The target is the sulfurtransferase TusD from Pseudidiomarina aestuarii.

Target sequence: MAALVLALHQSLDEGVPLQQSSLLAYHYAQAALLSGHQILQVFFYQDAVQLARCDLHDPLLKTTQQLWQQLAQQHDFDLVYCATIAEREFGLQREDIAVGFIGAGVTEFAQAAARANRVLQF

Starting minibinder sequence: NMEYELVYRMMLRALRGEIGEEGDPELLKAIYKAYEEASKKAKSLEEFIAEFHFAVIRILDKKNQ

A model of the two together, with the target as the first chain:
């Protein structure tokens, strides 16, 4: 049994959209939970903060967000986005954020990561 | 298969903390073997992702023993 923190940092290099990296992370989270591991936190940072938007237009990103919301509720872990990046880089205020996402900073991520056995950075 | 290779490269990136800056050669070899075996077994992208992810988790669990 391992305790995990998953970080979604940024879109991969050109040619891999944010939706693909986030969906891969989601499937890893599912596999880890089925294997008897625990997720402490999923942290949305850099470009990935945009997955926390309440106004997603891309149907695949919208679906991916909903999958994360359901998984977090079912397994009682936090979906945390970097509020500083969301505000500064994307102009996102609290009102622009979907239900189920918690605004925090890198300090909160670091505290969760220090408790984790594994940190994966998608 | 280009989609399987993409998933493999994305997983290597996700595991960069476990692999390290110097590149753990035994871990890298085990992950590549998992990729090859999942590629042979899988009949779809969804099946490949599932097979590959469980194999990676088993590799990491064994490393911590």
């Amino acid at each position: 049994m391992a305790a995990l923190v998953l970080a979604l940092h940024q879109s991969l290099d050109e040619g891999v959209p944010l939706q693909q990296s986030s969906l891969l992370a989601y499937h890893y989270a599912q596999a880890a939970l089925l294997s008897g591991h625990q997720i402490l936190q999923v942290f949305f940072y850099q470009d990935a903060v945009q997955l926390a938007r309440c106004d997603l237009h891309d149907p695949l990103l919208k679906t991916t967000q909903q999958l994360w919301q359901q998984l977090a509720q079912q397994h009682d872990f936090d979906l945390v986005y970097c509020a500083t990046i969301a505000e500064r880089e994307f102009g996102l205020q609290r009102e622009d954020i979907a239900v189920g996402f918690i605004g925090a900073g890198v300090t909160e991520f670091a505290q969760a990561a220090a408790r984790a056995n594994r940190v994966l950075q998608f | 298969n280009m989609e399987y290779e993409l998933v493999y490269r994305m997983m290597l990136r996700a595991l960069r903390g476990e692999i390290g800056e110097e590149g753990d050669p035994e871990l890298l070899k085990a992950i590549y073997k998992a990729y090859e075996e999942a590629s042979k077994k899988a009949k779809s992208l969804e099946e490949f992702i599932a097979e590959f992810h469980f194999a990676v988790i088993r590799i990491l669990d064994k490393k911590n023993q």

All structures and binding outcomes described here are computational predictions, and none has been measured in the laboratory.

The first mutant changes R to F at position 16 of the binder. Its predicted grip is far looser than that of the template, the best design so far and here the starting sequence. R16, on the first helix, hydrogen bonds to target H9 and the backbone of target Q121. Phenylalanine cannot donate such bonds, which may explain why the mutant has no reliable placement on the target.

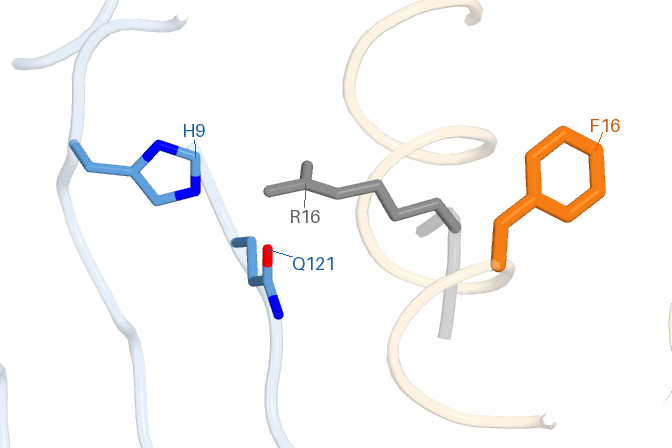
R to F at position 16 near target H9 and Q121, with the old side chain gray, the new one orange and target residues blue. Only one of the repeated predictions is pictured each time, with dashes for its possible hydrogen bonds; the text goes by what most predictions agree on, which may be fewer bonds.

The next mutant combines L to Y at position 6, R to S at 13 and D to E at 61. In short, it likely binds far worse. L6 and R13 only graze the target, whereas D61, on the third helix, hydrogen bonds to target H37 and forms a salt bridge with target R118. The mutant's position is uncertain, and no single change can be blamed.

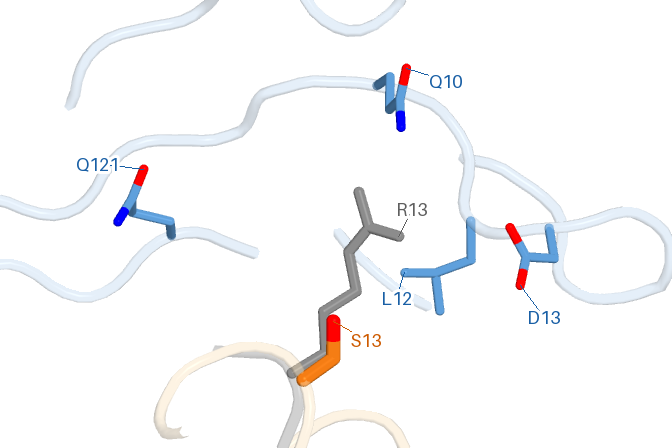
R to S at position 13, overlaid on the template's pose, near target Q10, L12, D13 and Q121.

With L to Q at position 15, R to Q at 16 and H to R at 53, the computed affinity is much lower than the template's. The original side chains rest against target L120, bond to target H9 and Q121, and lie across target L24, H27 and Y28, respectively. All are replaced at once and no dependable complex emerges, so their contributions cannot be separated.

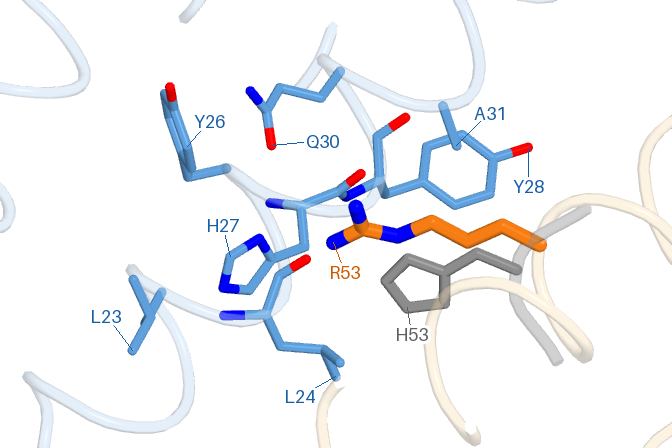
H to R at position 53, overlaid on the template's pose, near target L24, H27 and Y28.

Grafting I to M at position 49 onto the template greatly loosens its modelled grip. This third-helix residue leans on target H27 both as a branched isoleucine and as a more flexible methionine, so the contacts do not explain the loss.

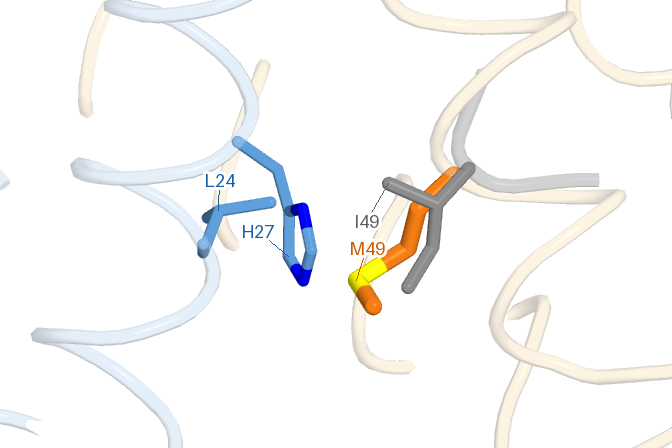
I to M at position 49 near target L24 and H27.

Following D to S at position 61, the complex shows severely impaired predicted binding. Serine keeps the hydrogen bond to target H37 but cannot form the salt bridge with target R118, which pairs with binder E18 instead. A small, neutral side chain may be a poor substitute for an acid beside these target residues.

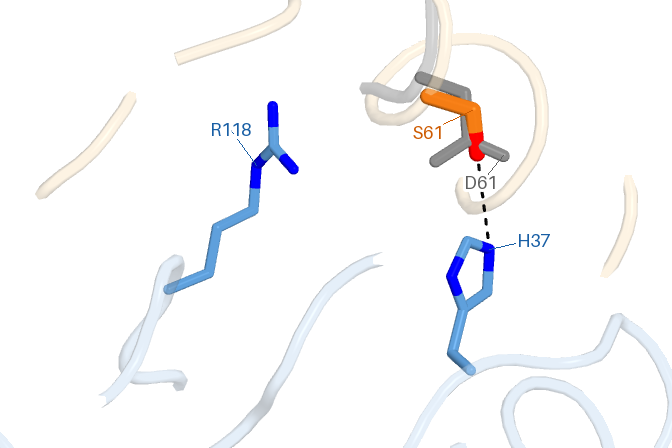
D to S at position 61 near target H37 and R118.

A mutant carrying V to Y at position 7, E to L at 18 and I to N at 49 is predicted to bind far worse than the template. V7 lies at the edge of target L24, E18 skirts target R118, and I49 meets target H27. Added bulk, lost charge or a polar group in a hydrophobic position could each matter, but the mutant has no trustworthy pose to distinguish them.

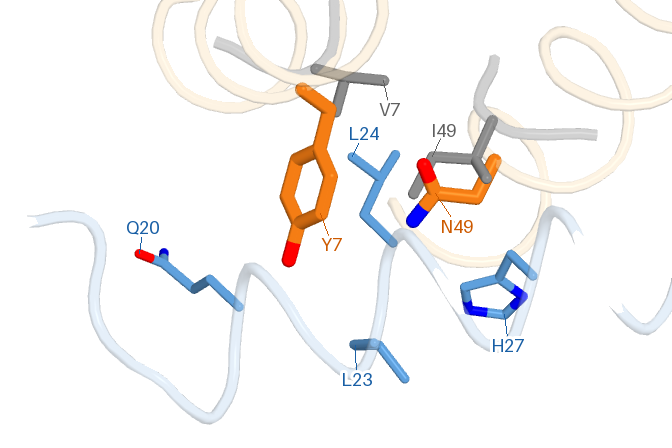
V to Y at position 7 and I to N at 49 near target Q20, L23, L24 and H27.

With H to S at position 53, the predicted grip is tighter than before. Histidine lies across target L24, H27 and Y28 and hydrogen bonds to the Y28 backbone, while serine touches only Y28. Binder R16 loses its packing against target Q121, but binder M11 now reaches target L24, and binder E46 rests on target H27 and hydrogen bonds to it. Removing the ring may let neighbouring residues settle against the target helix. This mutant becomes the template.

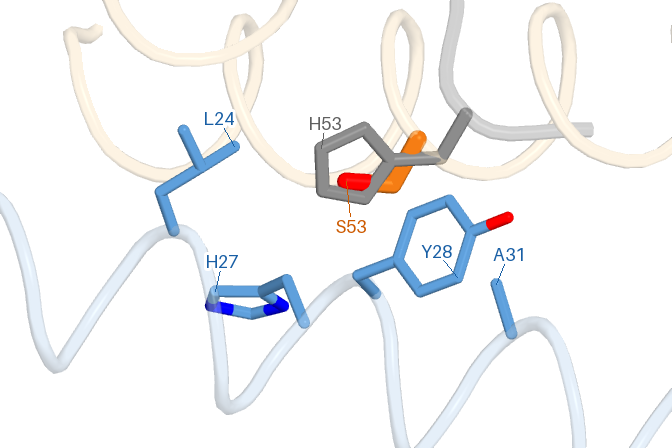
H to S at position 53 near target L24, H27, Y28 and A31.

For M to F at position 10, the verdict is likely far worse binding. This first-helix methionine nestles among target V16, Q20, S21 and L24. Phenylalanine keeps only S21 of these and picks up target P17, suggesting that a rigid ring cannot follow the surface as the flexible chain does.

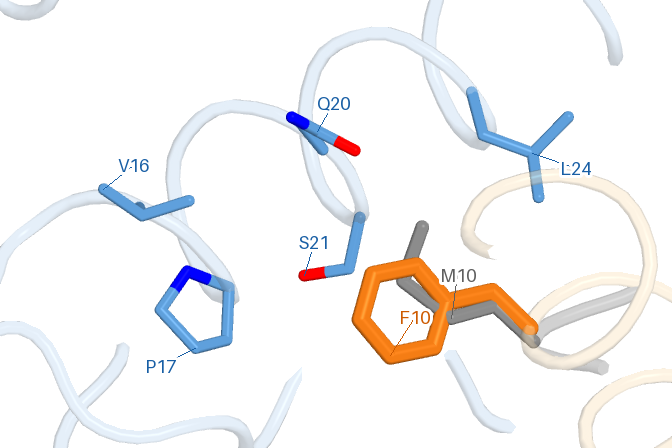
M to F at position 10 near target V16, P17, Q20, S21 and L24.

Changing L to K at position 45 seemingly leaves the computed affinity about the same. Leucine has no lasting contact with the target, and lysine adds a hydrogen bond to target Q20. Meanwhile binder V7 loses target L24 and binder E46 loses its bond to target H27, perhaps cancelling the gain. L45 stays.

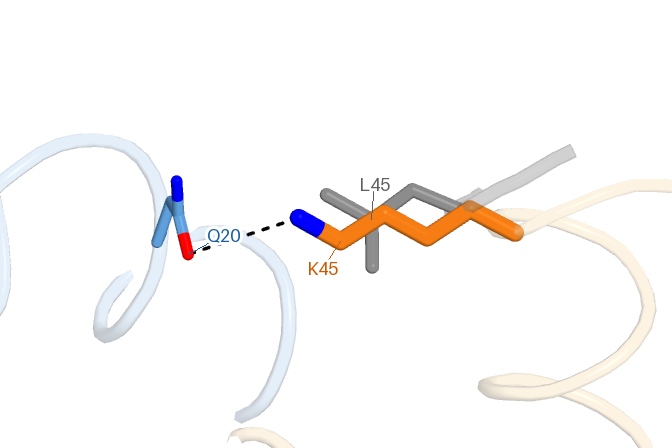
L to K at position 45 near target Q20.

Introducing L to M at position 15 leaves the modelled grip essentially unchanged. Leucine sits against target L120, which methionine merely brushes. Close packing here appears dispensable, at least with another hydrophobic residue in place, and the template keeps L15.

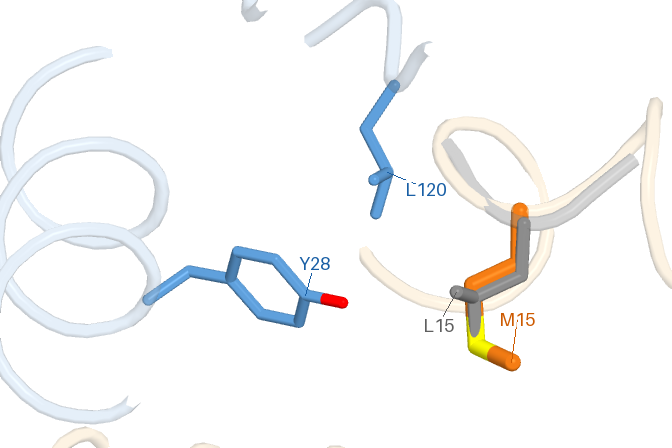
L to M at position 15 near target Y28 and L120.

After M to Y at position 11, predicted binding is heavily impaired. Tyrosine meets target L24 and Y28 just as methionine does, but the third helix suffers: binder E46 loses target H27, and binder I49 loses target L23. The larger ring may prop that helix away from the target.

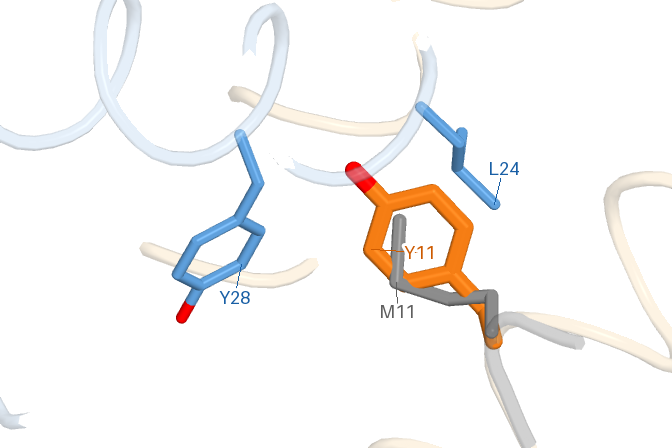
M to Y at position 11 near target L24 and Y28.

According to the prediction, M to L at position 11 binds much like the template. Leucine keeps target Y28 and trades target L24 for F122, while binder L60 stops packing against target R118. The site seems to accept an aliphatic chain of similar size more readily than a ring. M11 is retained.

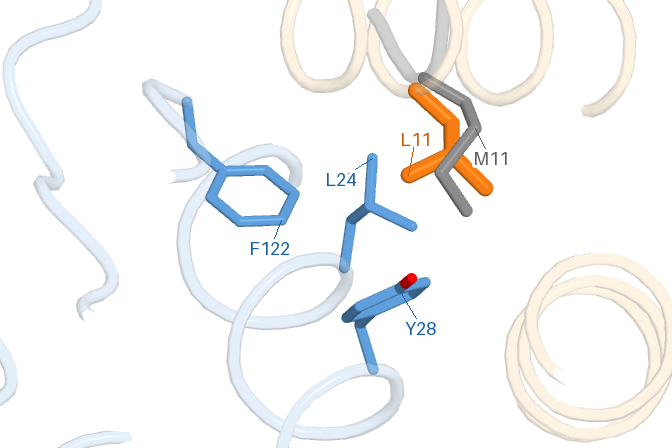
M to L at position 11 near target L24, Y28 and F122.

With A to I at position 50, the modelled grip is tighter than before. Alanine, on the third helix, scarcely reaches target H27, whereas isoleucine packs against it. The larger hydrophobic side chain probably fills spare room beside the histidine ring. The change joins S53 in the template.

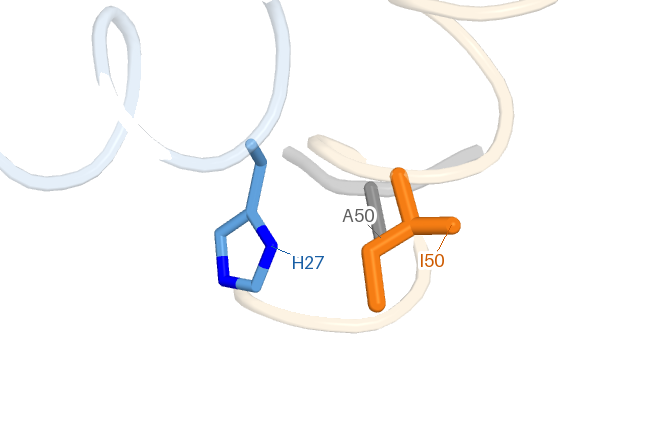
A to I at position 50 near target H27.

Combining M to L at position 11, F to V at 54 and D to E at 61 likely gives far worse binding. L11 keeps target Y28 but not L24, and V54 all but loses the patch on target A31 and L34 that phenylalanine covers. E61 holds target H37 but leaves the R118 salt bridge to binder E18. Binder R16 and L60 also lose hydrogen bonds to target Q121 and R118, and binder V56 leaves target Y28. Since L11 alone is tolerated on the previous template, suspicion falls on the other changes or the combination.

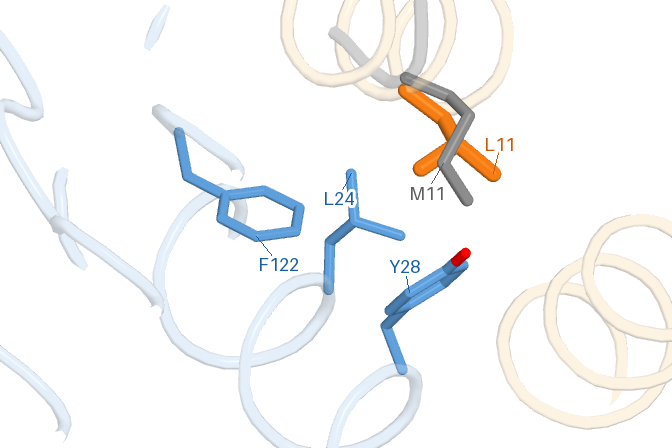
M to L at position 11 near target L24, Y28 and F122.

With V to I at position 7, E to V at 46 and I to M at 49, the computed affinity is higher than the template's. I7 still meets target L24, and M49 covers target L23, L24 and H27 as isoleucine does. V46 gives up the hydrogen bond to target H27 and makes only glancing contact. A more hydrophobic surface may suit this leucine-bearing target helix, but no change can be credited alone. M49 is strongly unfavorable in the starting design, so its effect appears to depend on its neighbours. All three changes enter the template.

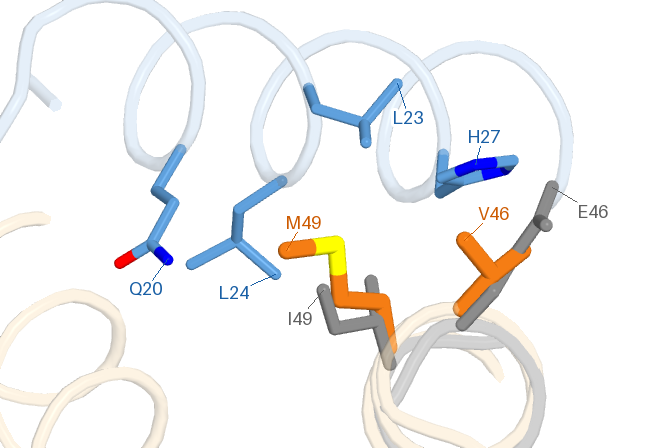
I to M at position 49 and E to V at 46 near target Q20, L23, L24 and H27.

Adding L to E at position 6, F to Y at 54 and D to E at 61 leaves the predicted grip about as it is. Position 6 stays peripheral, and Y54 keeps target A31 but loses L34. E61 bonds to target H37 and lies against it, while binder E18 takes over the salt bridge with target R118. That bridge evidently need not come from position 61 in this combination. The changes are not kept.

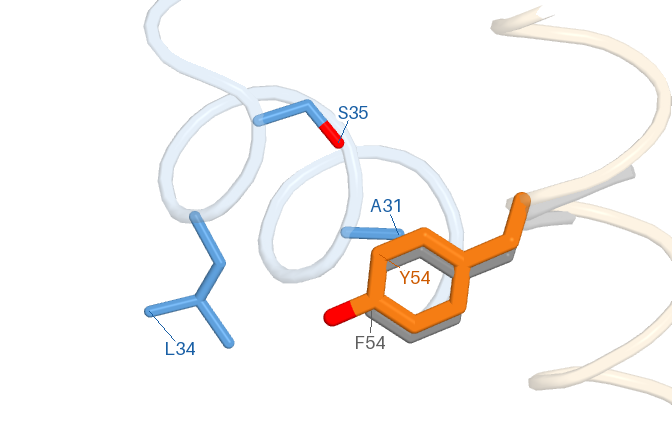
F to Y at position 54 near target A31, L34 and S35.

Following I to A at position 59, the complex shows practically unchanged predicted binding. Neither side chain makes sustained contact with the target, which probably explains the tolerance, although binder E18 slips off target R118. I59 remains.

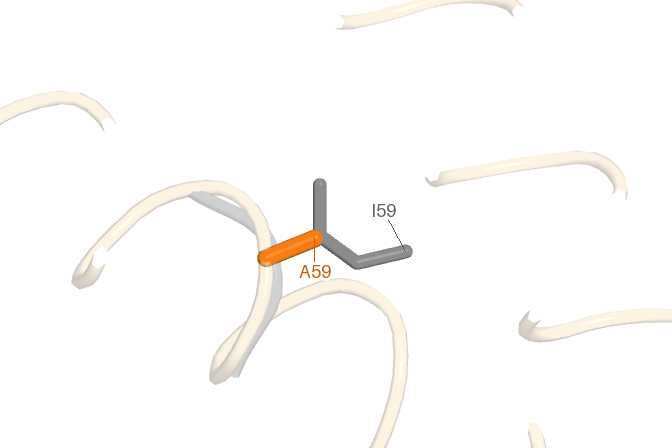
I to A at position 59, with no target residue close enough to be drawn.

The L to R change at position 6 is predicted to bind about as well as the template. Leucine skims target V16, P17 and Q20, arginine skims only Q20, and binder E18 again leaves target R118. This rim position seems able to take either charge, and L6 is kept.

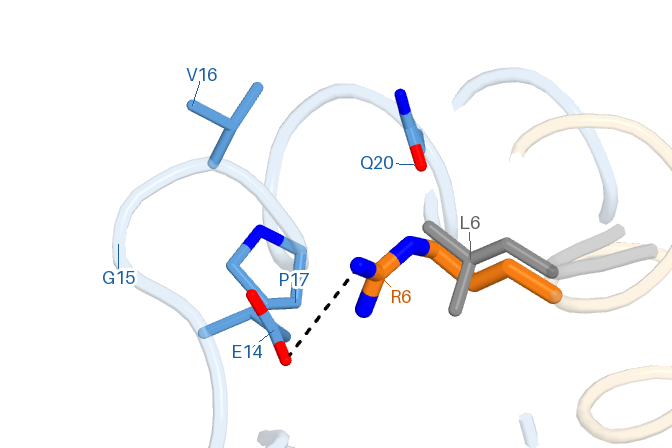
L to R at position 6 near target V16, P17 and Q20.

With M to F at position 10, S to F at 53 and D to S at 61, the modelled grip is far looser than before. F10 trades target V16 and Q20 for F122, and F53 puts a ring back against target H27 and Y28. S61 keeps target H37, while target R118 pairs with binder E18. Binder M11, M49 and I50 lose target L24, L23 and H27, respectively, which suggests crowding. F10 and S61 are each damaging on earlier templates, so the cost of F53 itself is unknown.

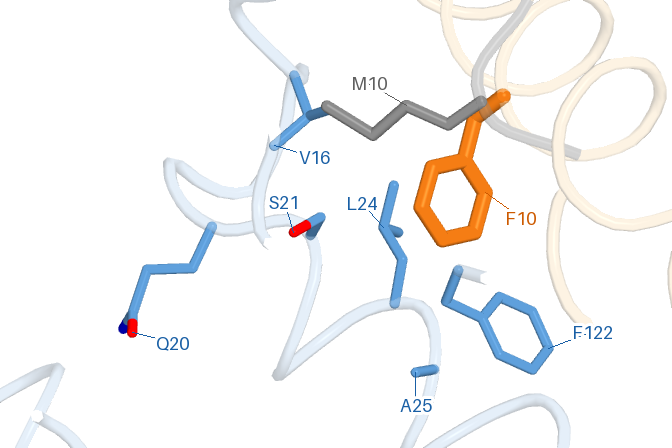
M to F at position 10 near target V16, Q20, S21, L24 and F122.

The best design overall carries I7, V46, M49, I50 and S53. It has a confidently modelled interface and is predicted to bind far better than the starting design.

Final sequence: NMEYELIYRMMLRALRGEIGEEGDPELLKAIYKAYEEASKKAKSLVEFMIEFSFAVIRILDKKNQ

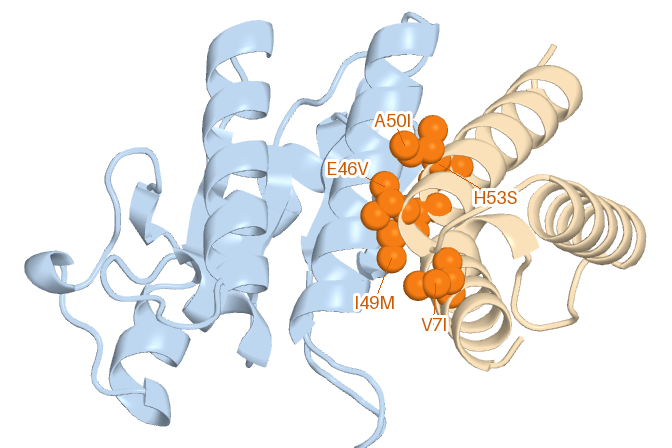
The final complex, with the target pale blue, the binder pale orange and side chains that differ from the start as orange spheres.

The predictions favor a closely fitted, mostly hydrophobic face against the target helix bearing L23, L24, H27 and Y28. On the binder's first helix, this means methionine at 10 and methionine or leucine at 11, since the aromatic rings tried at both are costly. On the third helix, it means a small residue at 53 and a larger aliphatic one at 50. I7, V46 and M49 are favored as a set. F54 and I57 extend the face over target A31; tyrosine at 54 is tolerated in one combination, and position 57 is untested.

Polar contacts hold the strand side of the site, where the binder's A14 backbone and R16 side chain bond to target Q121 and the L60 backbone bonds to target R118. The predictions favor keeping arginine at 16 and an acid at 61, near target H37 and R118, and avoiding phenylalanine at the former and serine at the latter. Positions 6, 45 and 59 accept the changes tried on later templates without predicted benefit, so the more promising route appears to be adjusting side-chain size around target H27 and Y28.